The binder, a nanobody (VHH), covers one face of a helix on a bacterial HicB family protein, along with the loop that follows it and the edge of a nearby strand.

Target sequence: MLVKAEAYYDGKFWCARGIGADFFTQGRTLDELLRNAKEAAGLHFAGSRPRGKALTLLLLSETEVPRGKTAAG

Starting nanobody: QLQLVESGGGLVQAGGSMRLSCAASGSISDYAMGWHRQAPGKQRELVAAIGSRSTYYDDSVKGRFTISRDNTKNTVYLQMNSLKVEDTAVYYCARLDAYYGGEPYWGQGTQVTVSS

This is the structural model for those sequences.
Amino acid sequence: MLVKAEAYYDGKFWCARGIGADFFTQGRTLDELLRNAKEAAGLHFAGSRPRGKALTLLLLSETEVPRGKTAAG
Amino acid sequence: QLQLVESGGGLVQAGGSMRLSCAASGSISDYAMGWHRQAPGKQRELVAAIGSRSTYYDDSVKGRFTISRDNTKNTVYLQMNSLKVEDTAVYYCARLDAYYGGEPYWGQGTQVTVSS
């Protein structure tokens, strides 16, 4: 079962918000965020997902690359 | 063998409050935990769930129910406020398999009856 979330940094925490699902979580690092997002997605769908089906998280992040070293989008 | 024992259920008038407790016989700190309920003639449904940093609530209970946990006491709680007759059910504590979707480990259940 595929679950999607948008990841972003808010100036203090890394955050994740579900796409098409109403969940939100955060972490101090991206690694912590990924662990928390897996948990939040798992909890959100715990009552509705088919038994024995693994949950796959697609975490999408848009990050600006600073001009001072490279220009990118 | 893990045992989950619910307590705190009973009779309460609509608009009232009640707190359920779930005592585990072993560590639950590495597990997601949940409260489910089953009304007569209905399927058991997930009401709320709690992980290490996340919570989930069914839309029918958002803003009224609060799940919490105390890992040092191996205990999970459900604070239920603004109770409605429709909340009448047997409430089950469960240890969840949130990642693989495996069968939960169920407690015995505690009856909550909300009278008008």
């Amino acid at each position: 079962m595929l679950v999607k979330a948008e990841a972003y940094y808010d100036g203090k925490f890394w955050c994740a918000r579900g796409i098409g699902a109403d969940f939100f979580t955060q972490g101090r690092t991206l690694d912590e965020l990924l662990r928390n997002a897996k948990e939040a997605a798992g909890l959100h769908f715990a009552g509705s997902r088919p038994r024995g089906k693994a949950l796959t998280l697609l975490l999408l992040s848009e990050t600006e690359v600073p001009r001072g070293k490279t220009a990118a989008g | 063998q893990l045992q989950l024992v619910e307590s705190g259920g009973g009779l309460v008038q609509a608009g009232g409050s009640m707190r359920l407790s779930c005592a585990a016989s072993g560590s639950i700190s590495d597990y997601a935990m949940g409260w489910h309920r089953q009304a007569p003639g209905k399927q058991r449904e997930l009401v709320a769930a709690i992980g290490s940093r996340s919570t989930y609530y069914d839309d029918s209970v958002k803003g009224r129910f609060t799940i919490s946990r105390d890992n040092t006491k191996n205990t999970v709680y459900l604070q239920m406020n603004s109770l409605k007759v429709e909340d009448t059910a047997v409430y089950y504590c469960a240890r969840l398999d949130a990642y693989y979707g495996g069968e939960p480990y169920w407690g015995q259940g505690t009856q909550v009856t909300v009278s008008s």

Residues are numbered sequentially along each chain, not by an antibody scheme. At the start, the binder's CDR2 lies against the helix around target Glu39 and Leu43, while CDR3 follows the target loop from Arg49 to Gly52. All structures and binding outcomes here are computational estimates, and none has been measured. Each mutant is made from, and compared with, the incumbent, the best design so far.

## Mutant 1

Q: What does R53V/L96R, spanning CDR2 and CDR3, do?

A: It scores above the start and becomes the incumbent. Val53 gives up arginine's salt bridge to target Glu32 but still rests on Asn36 and bonds through its backbone to Glu39. Binder position 96 only grazes target Ala46 either way. Binder Tyr100 settles against Ala46, while binder Leu46 and Ala98 lose packing. These shifts do not clearly explain the gain.

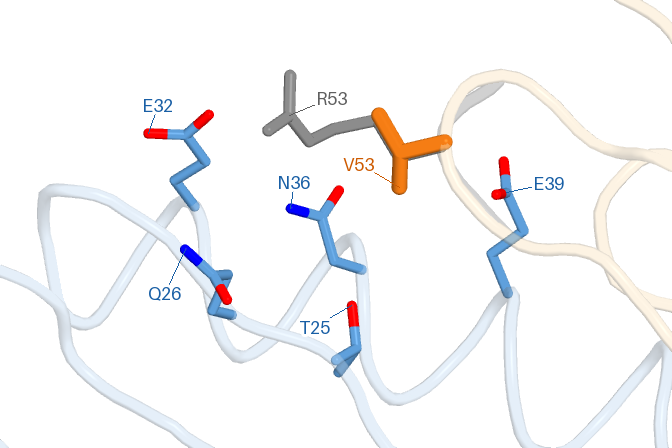
R53V, with the old side chain gray, the new one orange, and target residues including Glu32, Asn36 and Glu39 blue. In every panel, a dashed line is a polar contact in that particular model; a bond that most other predictions lack is treated as absent in the text.

## Mutant 2

Q: How does G51M in CDR2 fare?

A: Predicted affinity is far lower. Binder Gly51 sits just within reach of target Glu39 and Leu43, and with methionine there, no reliable complex is modelled. A long side chain may keep CDR2 from approaching the helix.

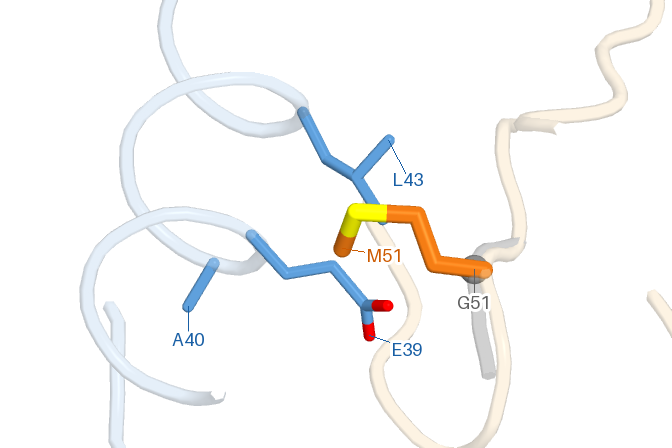
G51M laid onto the incumbent's pose, beside target Glu39, Ala40 and Leu43.

## Mutant 3

Q: What about A49Y/G51S, both in CDR2?

A: This mutant scores far below the incumbent. Binder Ala49 had nestled against target Leu43, but the mutant cannot be placed with confidence. Tyrosine may be too bulky, or even serine may crowd position 51; the pair does not separate these possibilities.

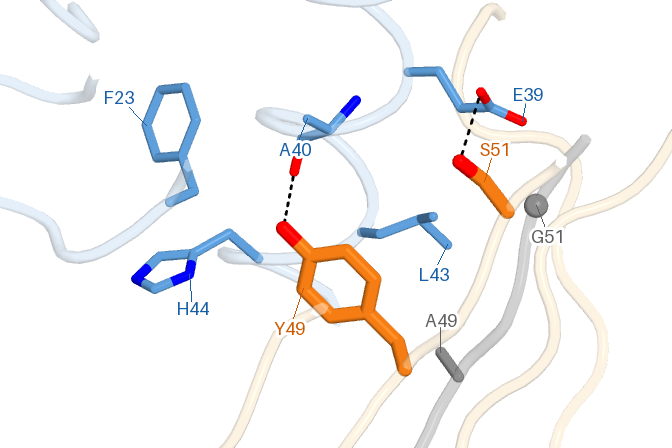
A49Y/G51S with target Phe23, Glu39, Leu43 and His44.

## Mutant 4

Q: What happens with G51I/Y99T, in CDR2 and CDR3?

A: Predicted affinity is much lower, and no dependable pose emerges. In the incumbent, Tyr99 lies against target Lys38 and Glu39 and bonds through its backbone to Arg49. Threonine would offer less packing surface, and branched isoleucine could crowd the helix, so either edit may contribute.

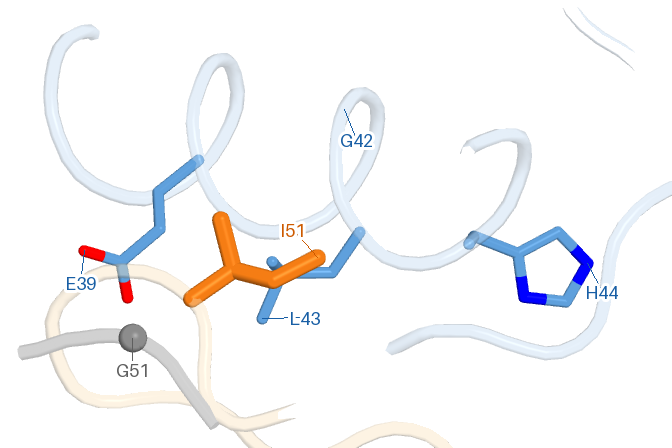
G51I overlaid on the incumbent's pose, near target Glu39, Gly42 and Leu43.

## Mutant 5

Q: Where does A98I in CDR3 rank?

A: It scores about level with the incumbent and is not kept. Ala98 only brushed target Glu39, whereas isoleucine covers Glu39, Gly42 and Leu43 and adds a backbone hydrogen bond to Arg49. Binder Leu46 and Arg96 engage the target loop, but Ser54 loses a hydrogen bond to target Glu39 and Tyr100 leaves target Ala46. The gains and losses may cancel.

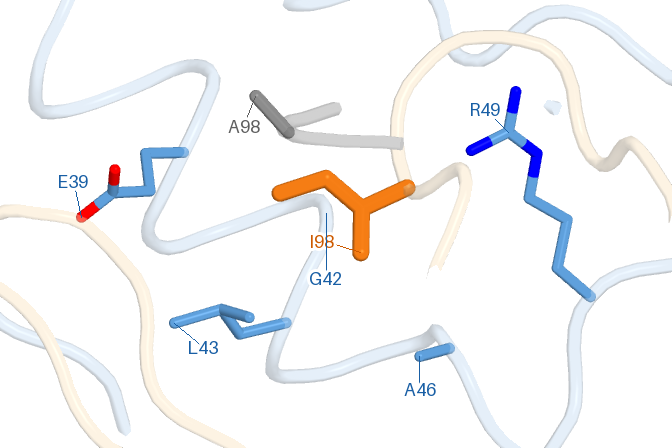
A98I, with the old binder laid onto the new pose, near target Glu39, Gly42, Leu43 and Arg49.

## Mutant 6

Q: What is the effect of S54N in CDR2?

A: Predicted affinity is far higher, and the incumbent now carries R53V/S54N/L96R. Serine hydrogen-bonded to target Glu39 and rested on Ala40. Asparagine does the same and also bonds to target Thr25 and the backbone of Asn36. Its longer amide side chain can both donate and accept hydrogen bonds, which probably lets it bridge strand and helix.

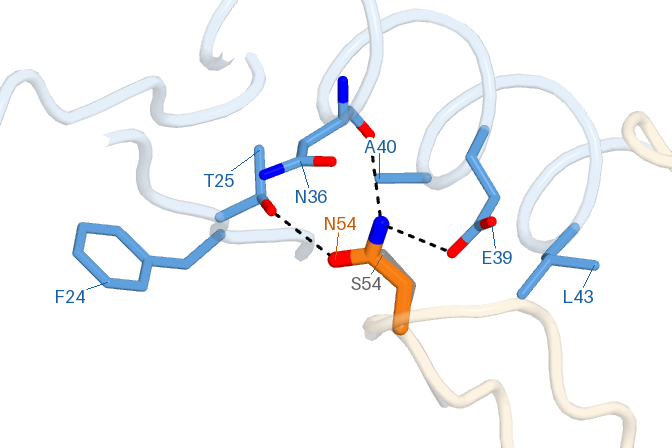
S54N among target Thr25, Asn36, Glu39 and Ala40.

## Mutant 7

Q: How does Y56L/R96H, in CDR2 and CDR3, compare?

A: It scores far below the incumbent. Binder Tyr56 spanned target Leu43 and His44, while leucine reaches only His44. Neither residue at binder position 96 holds a lasting contact. Losing the ring's cover over hydrophobic Leu43 is the likelier cause, though that edit is not tested alone.

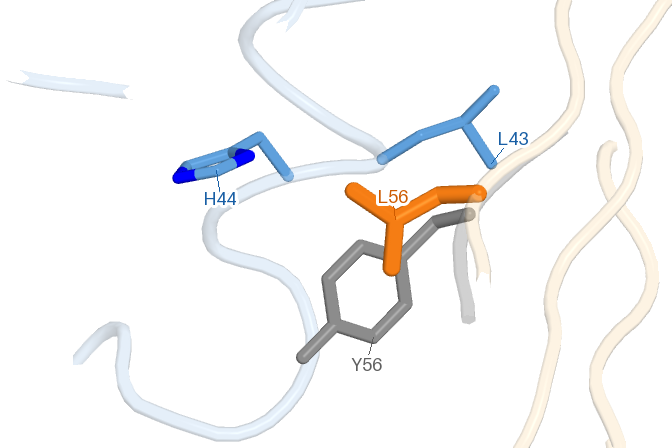
Y56L beside target Leu43 and His44.

## Mutant 8

Q: What comes of N54L/Y56W in CDR2?

A: Predicted affinity is much lower, and the binder's placement becomes uncertain. Leucine is close to asparagine in size, but its side chain cannot hydrogen-bond to target Thr25, Asn36 or Glu39. Tryptophan may also be too large for the place tyrosine occupied on target Leu43 and His44.

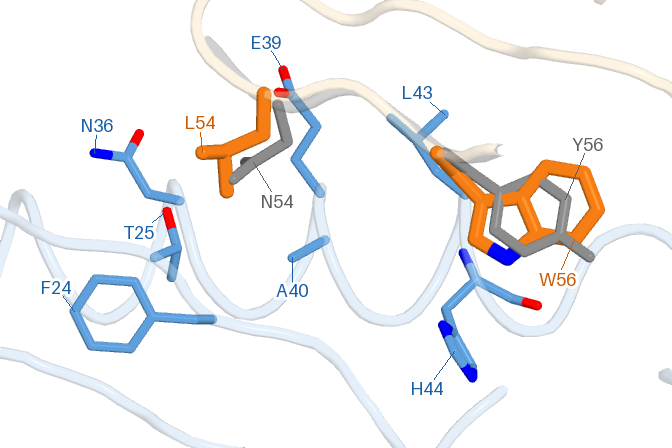
N54L/Y56W laid onto the incumbent's pose, with target Thr25, Asn36, Glu39, Leu43 and His44.

## Mutant 9

Q: How does G51Y in CDR2 score?

A: Far below the incumbent. Tyrosine presses on target Glu39 and Leu43, which glycine hardly reached, but binder Ser52 and Val53 lose their hydrogen bonds to Glu39. The ring appears to wedge CDR2 away from the helix, costing more than the added packing returns.

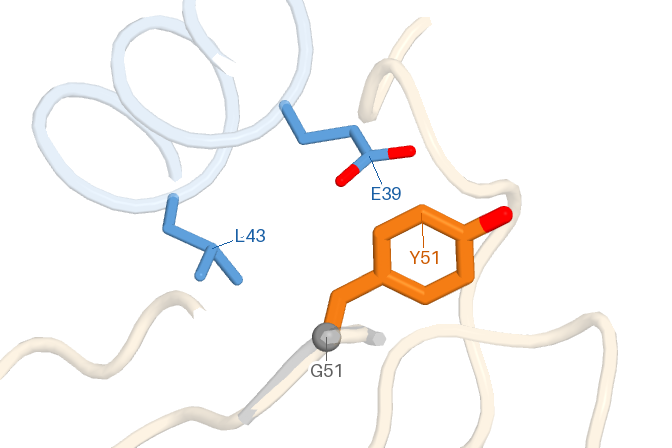
G51Y with target Glu39 and Leu43.

## Mutant 10

Q: What does the CDR3 pair R96L/A98I do?

A: Predicted affinity is higher, making R53V/S54N/A98I the incumbent, with position 96 back to its starting leucine. Ile98 again covers target Glu39, Gly42 and Leu43 and bonds through its backbone to Arg49, while Leu96 merely skims target Ala46. Binder Leu46 regains target Ala46 and Gly47, and binder Gly101 pairs backbones with target Gly52, although Tyr100 loses its packing. Since A98I alone made little difference, isoleucine may help only alongside Leu96, or R96L may supply the gain itself.

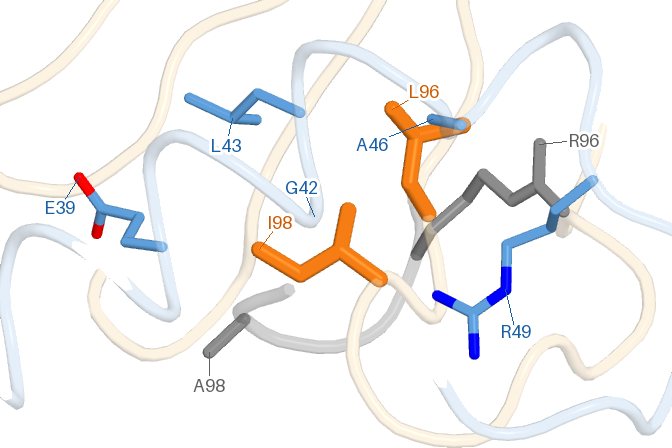
R96L/A98I, with the old binder laid onto the new pose, near target Glu39, Gly42, Leu43 and Ala46.

## Mutant 11

Q: What about G51T/N54P in CDR2?

A: The mutant scores far below the incumbent and has no trustworthy pose. Proline lacks both the side-chain amide and the backbone NH of Asn54, so it is unlikely to preserve the bonds around target Glu39. Threonine also adds bulk at position 51, and either change could be responsible.

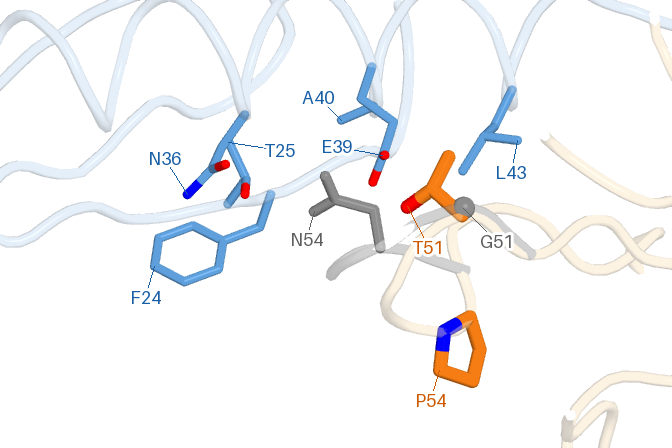
G51T/N54P overlaid on the incumbent's pose, with target Thr25, Asn36, Glu39 and Leu43.

## Mutant 12

Q: Where does V53R/Y100N, in CDR2 and CDR3, land?

A: Predicted affinity is essentially unchanged, so the incumbent stays. Arg53, like valine, leans on target Asn36 and bonds to Glu39 through its backbone, which may be why the side chain matters little. Binder position 100 only grazes the target loop before and after.

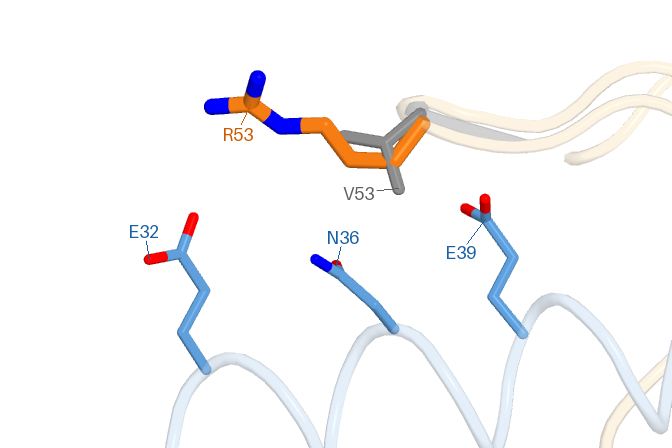
V53R near target Glu32, Asn36 and Glu39.

## Mutant 13

Q: How does S52T/Y100L, in the same two loops, fare?

A: It scores on a par with the incumbent and is not carried forward. Threonine retains serine's hydroxyl group and its hydrogen bonds to target Glu39. Binder Leu100, like tyrosine, stays at the fringe of the target loop.

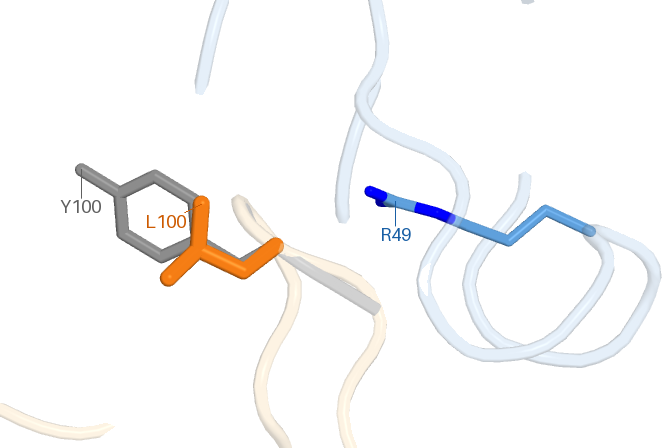
Y100L with target Arg49.

## Mutant 14

Q: What happens with N54S/Y100N, in CDR2 and CDR3?

A: Predicted affinity is lower. Ser54 keeps the backbone bond to target Glu39 and the contact with Ala40, but the amide's bonds to Thr25, Asn36 and Glu39 disappear. Binder Pro104 also slips off target Arg51. Asn100 hardly meets the target and was tolerated in mutant 12, which points to N54S as the cause.

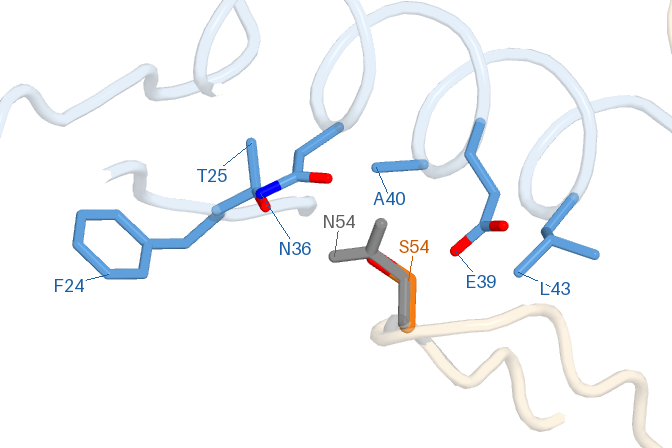
N54S among target Thr25, Asn36, Glu39 and Ala40.

## Mutant 15

Q: What is the effect of G102Q in CDR3?

A: It scores about the same, and the incumbent stands. Glycine and glutamine alike make only glancing contact with target Arg51 and Gly52, so the added side chain seems to find no partner.

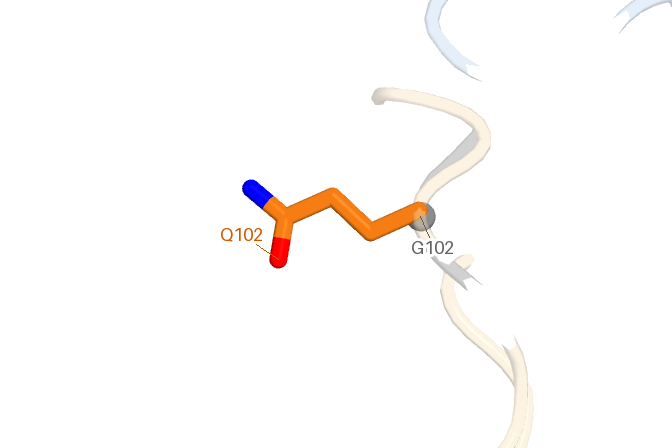
G102Q, with no target residue near enough to be drawn.

## Mutant 16

Q: How does S52D/E103Q, in CDR2 and CDR3, compare?

A: Predicted affinity holds roughly steady, and neither edit is kept. Asp52 retains the backbone bond to target Glu39 but loses the side-chain one, and Gln103 gives up the salt bridge to target Arg51. The contacts do not explain why these losses cost so little.

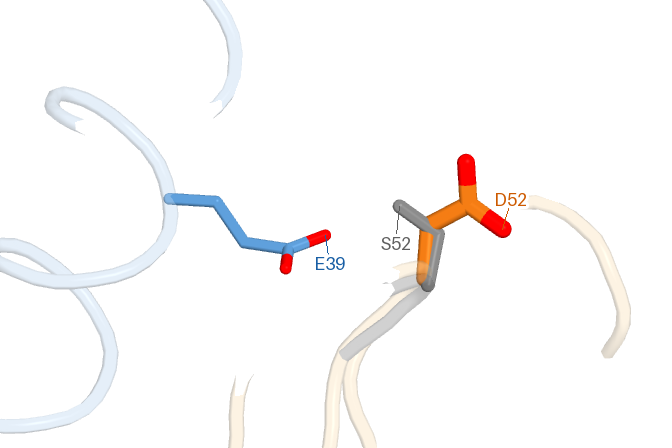
S52D beside target Glu39.

## What the predictions favor

The best design overall is mutant 10, which differs from the start by R53V/S54N/A98I. It scores far above the start, and its interface is modelled with confidence.

Final sequence: QLQLVESGGGLVQAGGSMRLSCAASGSISDYAMGWHRQAPGKQRELVAAIGSVNTYYDDSVKGRFTISRDNTKNTVYLQMNSLKVEDTAVYYCARLDIYYGGEPYWGQGTQVTVSS

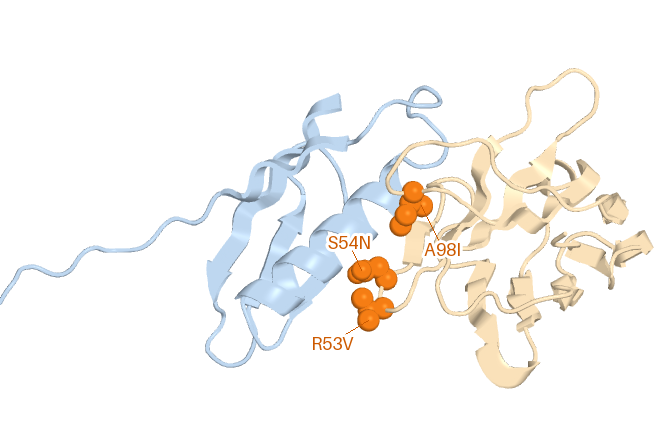
The final complex, with the target pale blue, the binder pale orange, and side chains that differ from the start as orange spheres.

The predictions favor a CDR2 that lies close to the helix, with the backbone of binder positions 52 to 54 hydrogen-bonded to target Glu39. The clearest preferences are glycine at 51, apparently to leave room, and asparagine at 54, whose amide also reaches target Thr25 and Asn36.

Around target Leu43, the favored binder places a small Ala49, an aromatic Tyr56 and a hydrophobic Ile98 accompanied by Leu96, though the support for these comes from paired edits. The backbones of binder Ile98, Tyr99 and Gly101 hold the target loop at Arg49 and Gly52.

Binder positions 52, 53, 100, 102 and 103 appear tolerant of the side chains tried. The predictions argue against adding bulk at 51 or removing the amide at 54 and, less certainly, against enlarging Ala49 or replacing Tyr56.